A protein surface that mixes greasy side chains with an exposed strand edge poses a double problem: a binder must cover the nonpolar groups while giving the backbone hydrogen-bond partners. This site, on a Ran GTPase-activating protein (RanGAP) sequence from Fuerstiella marisgermanici, is such a surface.

Target: MRWPWGEGGLNCVQAMPALEMLYLDNSQISDESFSEFAANCSSSNPKLSAVFLENCAITDASKAALLQLVQHPSMSKLRLTGTKISRAVFEELFAAAPELSFSYGIGGGAEE

Starting binder, a 71-residue minibinder: SSRFVVNLGGGYPPFVEGFSEEAFREISSRDALRFLRENARRNYEIARREGDEEAARRLRRAIEILERLLQ

Here is the predicted structure of the unmutated complex.
């Protein structure tokens, strides 16, 4: 089942100033809803340190949003495996925030 | 340690940590509190089915706090 609130679920996160980790794995968030979240997260979620986006369908249209997210002062981990982000965009993110713990690549495989 | 974690994904990891009453009191939106309660209830059922009693206990506590805040 998809999120019953979809973008509404992501909007609810903006009301959670103590939030430290956000799992969005396998969710159907759009580039647009992700962009809105990313633009507000440094002020709305000042303690947010990890975001997991595994197998989300966000695309290179989210490049600006991802750059905002990695600039968040508390951010330490960003998991992008299985997204539609190109290697070129990922390289820009890594260059902008080389100290973050990233994941990137083709998702859906079994892991040991 | 107590880390406030929210799972909006389609899979399981339960909220086995991060259920402090102080963190929940900072939530001013009743829609966000209702959303988090529904999310915690879903993960509570998953934790019970998987036999993860510690996660289930922590999620039950989170649900209780959220229910008080929603009264």
């Amino acid at each position: 089942m998809r999120w019953p609130w979809g973008e509404g679920g992501l909007n609810c996160v903006q009301a959670m100033p103590a939030l430290e980790m956000l799992y969005l794995d396998n969710s159907q968030i759009s580039d647009e809803s992700f962009s809105e979240f990313a633009a507000n997260c440094s002020s709305s979620n000042p303690k947010l340190s990890a975001v997991f986006l595994e197998n989300c369908a966000i695309t290179d249209a989210s490049k600006a949003a991802l750059l905002q997210l990695v600039q968040h002062p508390s951010m330490s981990k960003l998991r992008l495996t299985g997204t539609k982000i190109s290697r070129a965009v990922f390289e820009e993110l890594f260059a902008a925030a080389p100290e973050l713990s990233f994941s990137y690549g083709i998702g859906g495989g079994a892991e040991e | 340690s107590s880390r406030f974690v929210v799972n909006l994904g389609g899979g399981y990891p339960p909220f086995v940590e991060g259920f402090s009453e102080e963190a929940f009191r900072e939530i001013s939106s009743r829609d966000a509190l209702r959303f988090l309660r529904e999310n915690a209830r879903r993960n509570y059922e998953i934790a019970r089915r998987e036999g993860d009693e510690e996660a289930a206990r922590r999620l039950r506590r989170a649900i209780e706090i959220l229910e008080r805040l929603l009264q």

Every structure and outcome here is a computer prediction, not a measurement. Each candidate edits the binder and is compared with the working design, the best so far.

## Candidate 1

Q: Binder E26, in the first helix, rests against target P17. What does reversing its charge with E26K do?

A: The edit is computed to be favorable and enters the working design. K26 still meets P17 but sits near the like-charged target K47, so the contacts do not explain the gain.

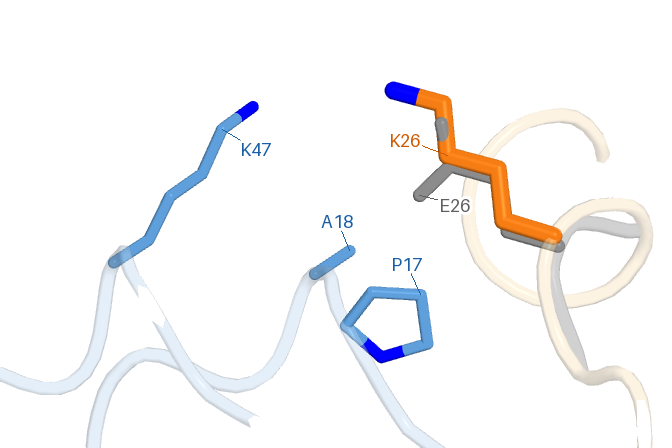
E26K beside target P17, A18 and K47, with the old side chain gray, the new one orange and target residues blue. Here and below, any dashes link polar atoms that lie close in one sampled model; only those that persist from model to model count as bonds in the text.

## Candidate 2

Q: Binder loop residue R3 touches target M21, salt-bridges E20 and hydrogen-bonds S49, while N39, in the second helix, meets target W3. How do R3F and N39L fare?

A: Together they are computed to be unfavorable. F3 touches only E20, and L39 finds no lasting partner. Losing arginine's polar bonds may matter, though either edit could be responsible.

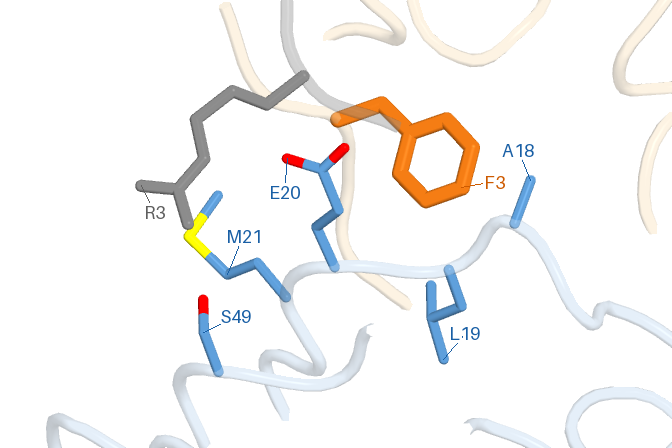
R3F near target E20, M21 and S49.

## Candidate 3

Q: Binder loop residue I27 lies against target A15 and M16. What follows from I27V?

A: The computed effect is unfavorable. One carbon shorter, valine only grazes A15, M16 and P17, and binder F4 loses a backbone hydrogen bond to target E20. Packing probably loosens in this setting.

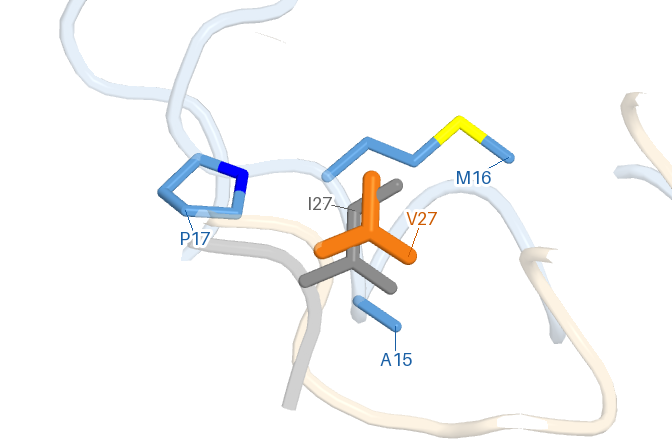
I27V with target A15, M16 and P17.

## Candidate 4

Q: Binder strand residue V5 contacts target M21 and Y23, and helical L36 contacts target M16. What about V5Q with L36I?

A: The pair is computed to be strongly unfavorable, leaving no reliable binding arrangement. Polar glutamine may suit the greasy strand face poorly, or beta-branched isoleucine may disturb the helix.

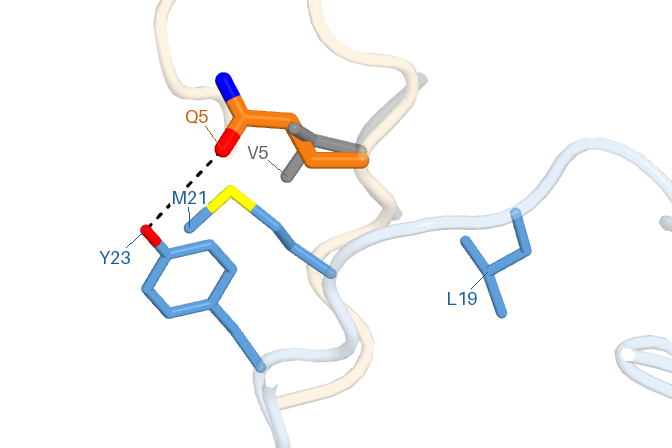
V5Q with target L19, M21 and Y23.

## Candidate 5

Q: From the second helix, binder F35 reaches target P4, G9, C12 and M16. How does F35M compare?

A: It is computed to be strongly unfavorable. Methionine keeps G9 and C12 and trades the others for W5. Elsewhere binder R3 loses its bonds to target E20 and S49, suggesting that removing the ring shifts this design's fit.

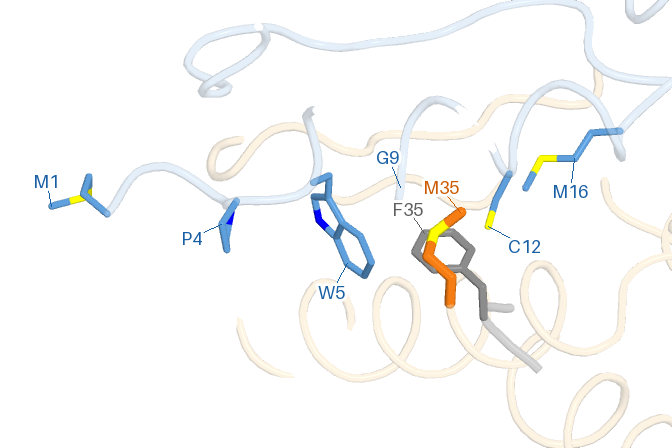
F35M among target P4, W5, G9, C12 and M16.

## Candidate 6

Q: Binder R3 bonds to target E20 and S49, and I27 touches target A15 and M16. What happens with R3N and I27L?

A: A strongly unfavorable result is computed, and the binder cannot be placed with confidence. Asparagine lacks arginine's reach and charge, while leucine branches differently from isoleucine; their effects cannot be separated.

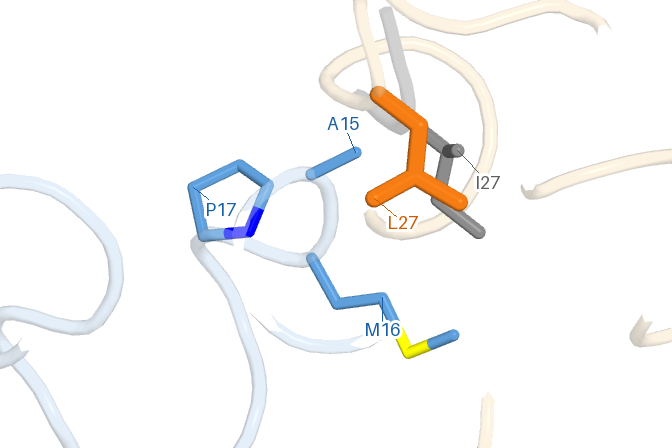
I27L, laid onto the earlier design's pose, with target A15, M16 and P17.

## Candidate 7

Q: Binder L8, just past the strand, nestles against target G9, L22 and L24 and pairs backbones with Y23. Binder K26 touches target P17. Where do L8R and K26Q lead?

A: The outcome is computed to be strongly unfavorable, with the complex left uncertain. A charge among leucines is the likelier problem, though it is not tested alone.

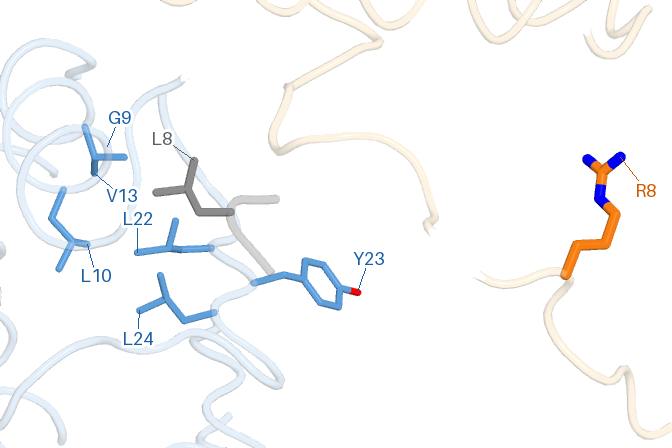
L8R, laid onto the earlier design's pose, near target G9, L22 and L24.

## Candidate 8

Q: Binder R3 engages target E20, M21 and S49, whereas A23, in the first helix, brushes target A18. What do R3S and A23D bring?

A: They are computed to be strongly unfavorable. Serine hydrogen-bonds E20 but misses M21 and S49, D23 makes no consistent contact, and binder F4 loses its hold on target M16 and E20. The strand's entry may come loose.

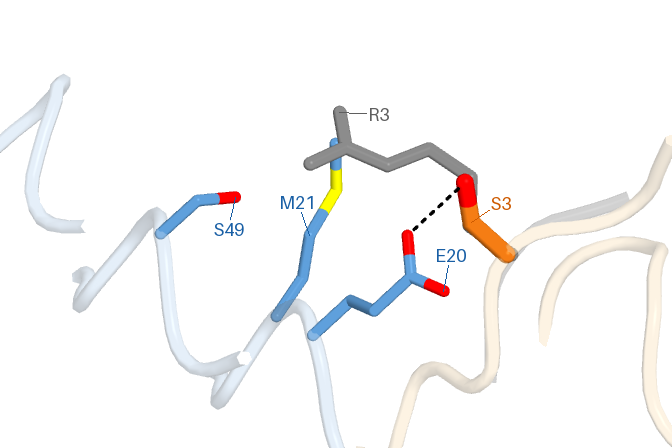
R3S with target E20, M21 and S49.

## Candidate 9

Q: Binder R3 pairs its charge with target E20 and also reaches M21 and S49. How does R3K, still positive, perform?

A: This edit is computed to be unfavorable. Lysine touches E20 and M21 but forms neither the salt bridge nor the S49 bond. Arginine's broad, forked tip apparently offers more than charge.

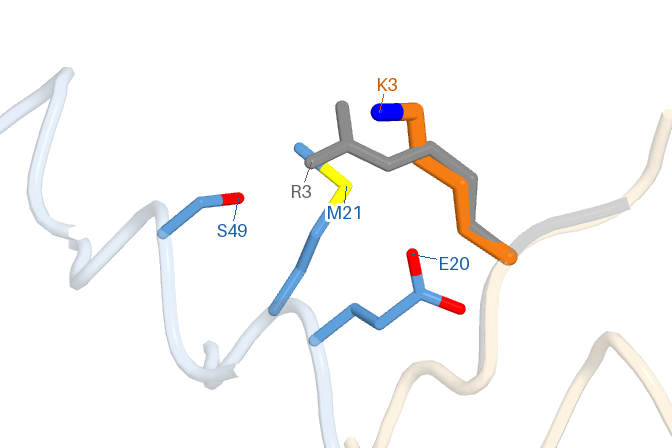
R3K with target E20, M21 and S49.

## Candidate 10

Q: Binder I27 contacts target A15 and M16, and N39 contacts target W3. What if I27V comes with N39M?

A: The combination is computed to be favorable, and both edits join the working design. V27 rests on A15 and M39 on target W5. Since I27V alone lost ground, methionine against tryptophan plausibly supplies the gain, perhaps in concert with valine.

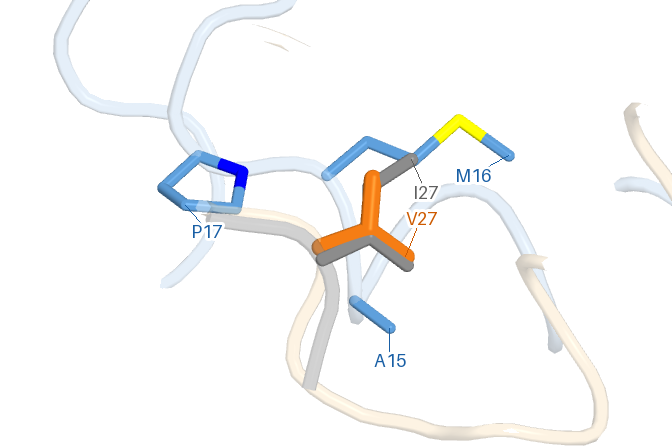
I27V beside target A15, M16 and P17.

## Candidate 11

Q: Binder loop residue G9 shares a backbone hydrogen bond with target Y23, and A23 skims target A18. What comes of G9N and A23D?

A: The change is computed to be unfavorable. D23 settles against A18, but N9 loses the bond and only grazes Y23 and D25. This loop may need glycine's flexibility.

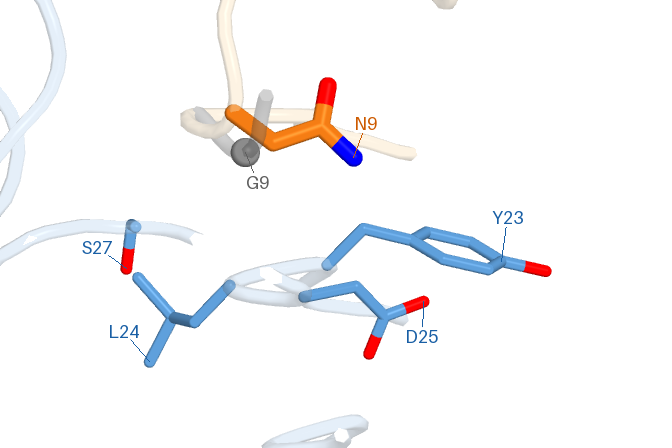
G9N near target Y23, L24 and D25.

## Candidate 12

Q: Binder R3 now simply lies against target E20 and M21, and loop residue P14 touches target W3. How do R3S and P14I do?

A: Their computed effect is strongly unfavorable. S3 hardly reaches E20, I14 has no regular partner, and binder L8 leaves target W5. Lost reach and lost proline rigidity could both contribute.

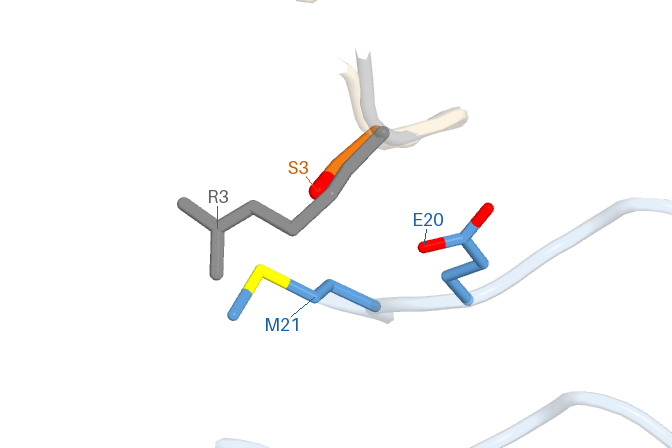
R3S with target E20 and M21.

## Candidate 13

Q: Just before the strand, binder F4 covers target M16, A18 and L19 and pairs backbones with E20 and M21. What does F4R do?

A: On its own it is computed to be strongly unfavorable, and no trustworthy complex emerges. This nonpolar patch probably needs a greasy cover and tolerates charge badly.

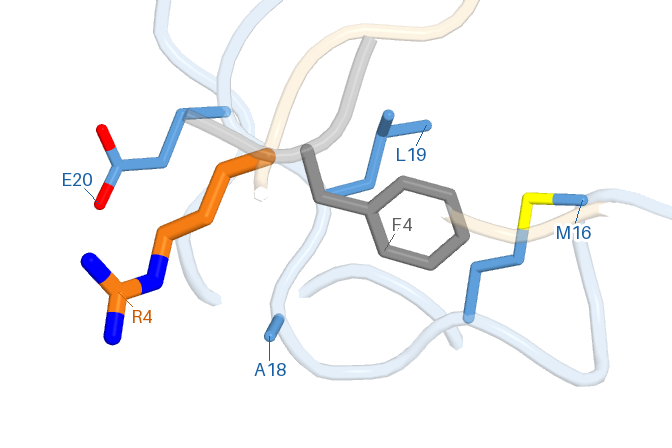
F4R among target M16, A18, L19 and E20.

## Candidate 14

Q: Binder G9 bonds to the backbone of target Y23, and M39 leans on target W5. What is the effect of G9N with M39N?

A: It is computed to be unfavorable. N39 still touches W5, while N9 meets target D25 and again loses the Y23 bond. That recurring loss casts suspicion on G9N, without clearing M39N.

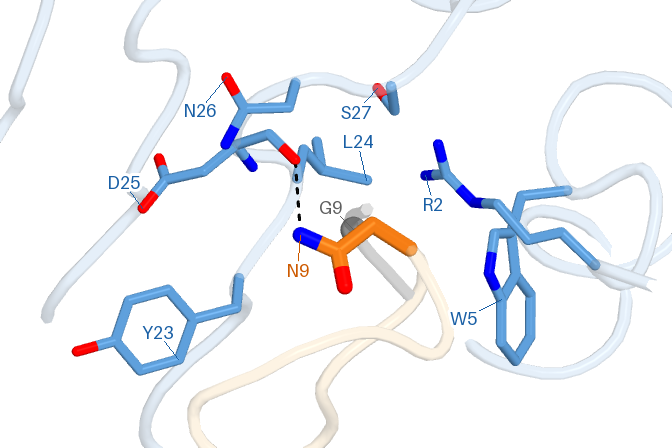
G9N near target W5, Y23 and D25.

## Candidate 15

Q: Binder loop residue F19 has no persistent target partner, and F35 now contacts target W5, G9 and C12. How do F19W and F35M fare together?

A: The pair is computed to be favorable and is carried forward. W19 stays off the target, M35 keeps the same three partners, and binder F15 gains target Y23. F35M alone was costly earlier, so W19 or the intervening edits may reshape its surroundings; the contacts cannot say which.

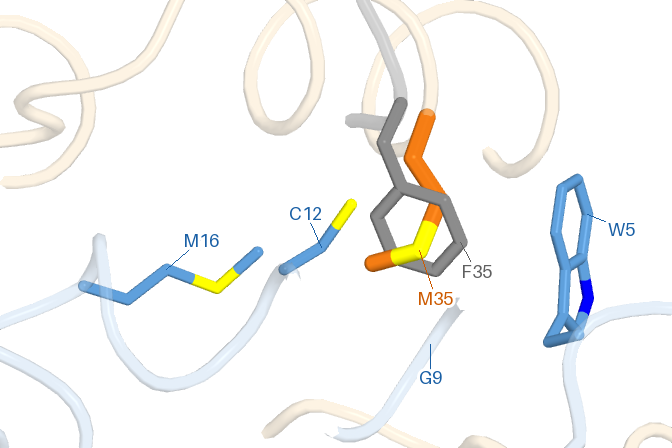
F35M with target W5, G9, C12 and M16.

## Candidate 16

Q: Binder K26 touches target P17 near K47, and M39 touches target W5. What happens on restoring the original residues with K26E and M39N?

A: The reversal is computed to be unfavorable. E26 merely brushes target A15, P17 and A18, while N39 meets W3 and W5. Lysine's longer hydrocarbon stem and methionine's nonpolar chain may fit these rings better.

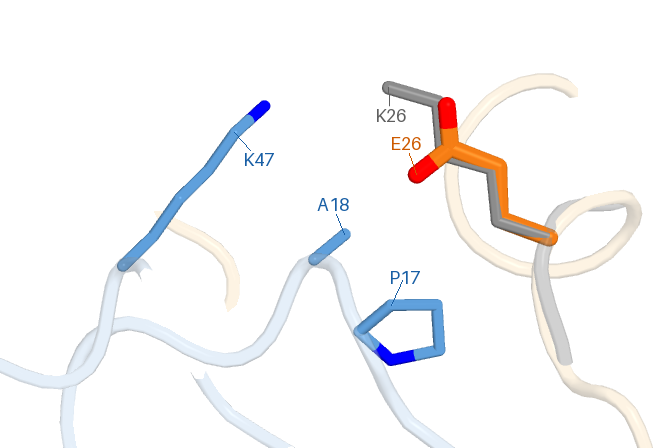
K26E with target P17, A18 and K47.

## Candidate 17

Q: Binder L8 sits among target W5, G9, L10, L22 and L24, and loop residue F15 meets target Y23. What about L8F with F15L?

A: An unfavorable effect is computed. L15 keeps Y23, and F8 exchanges L10 for target V13. Binder G9 loses its Y23 bond and F4 leaves target M16, so the bulkier ring may displace the strand.

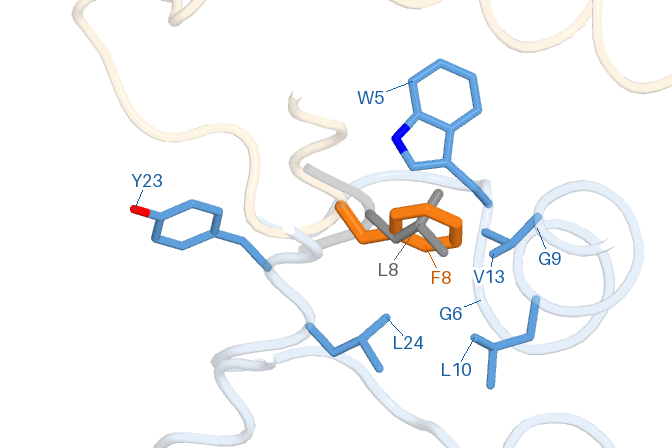
L8F among target W5, G9, L10, V13 and L24.

## Candidate 18

Q: Binder G9 hydrogen-bonds the backbone of target Y23, and M39 contacts target W5. What follows from G9P and M39V?

A: These edits are computed to be strongly unfavorable. The Y23 bond disappears, V39 falls short of W5, and binder L8 loses target G9 and L10. Proline's rigid ring and missing backbone NH may distort the loop, though valine could share the blame.

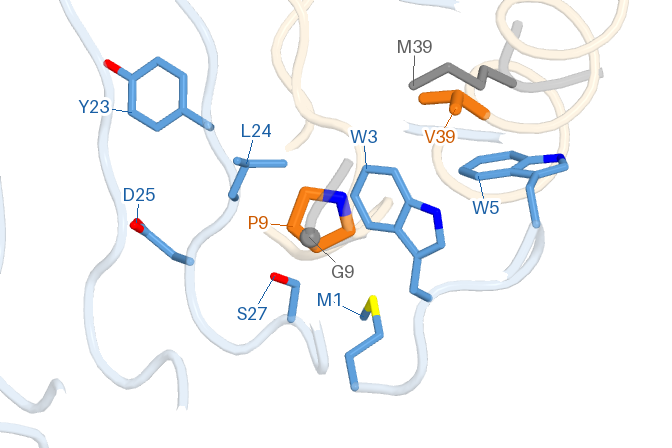
G9P and M39V with target M1, W3, W5, Y23 and D25.

## What the predictions favor

Candidate 15 is the best overall. With F19W, E26K, I27V, F35M and N39M, it is computed to be far more favorable than the start, and its modelled interface is confident.

Final binder: SSRFVVNLGGGYPPFVEGWSEEAFRKVSSRDALRMLREMARRNYEIARREGDEEAARRLRRAIEILERLLQ

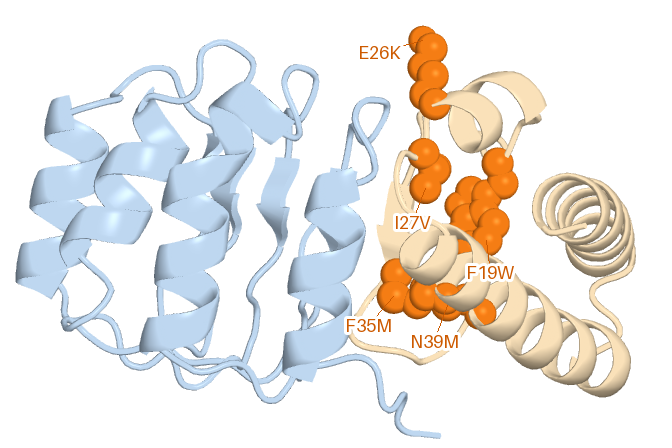
The final complex, with the target pale blue, the binder pale orange and side chains that differ from the start as orange spheres.

The predictions favor a binder whose residues 4 to 9 pair backbones with target E20, M21 and Y23. Along that stretch they prefer nonpolar side chains: phenylalanine at 4 over target M16 and L19, valines at 5 and 6, and leucine at 8 against L22 and L24. Arginine at 3 and glycine at 9 flank it and outperform every variant that replaces them.

Elsewhere they favor lysine at binder position 26 against target P17, and a nonpolar helix face, with A32, M35, L36 and M39 covering target C12, M16 and W5. V27 and M35 help only as parts of combinations, so neither is a general rule.

The changes to avoid are charge at binder position 4 and probably 8, shorter side chains at 3, and anything that breaks the backbone pairing with target Y23.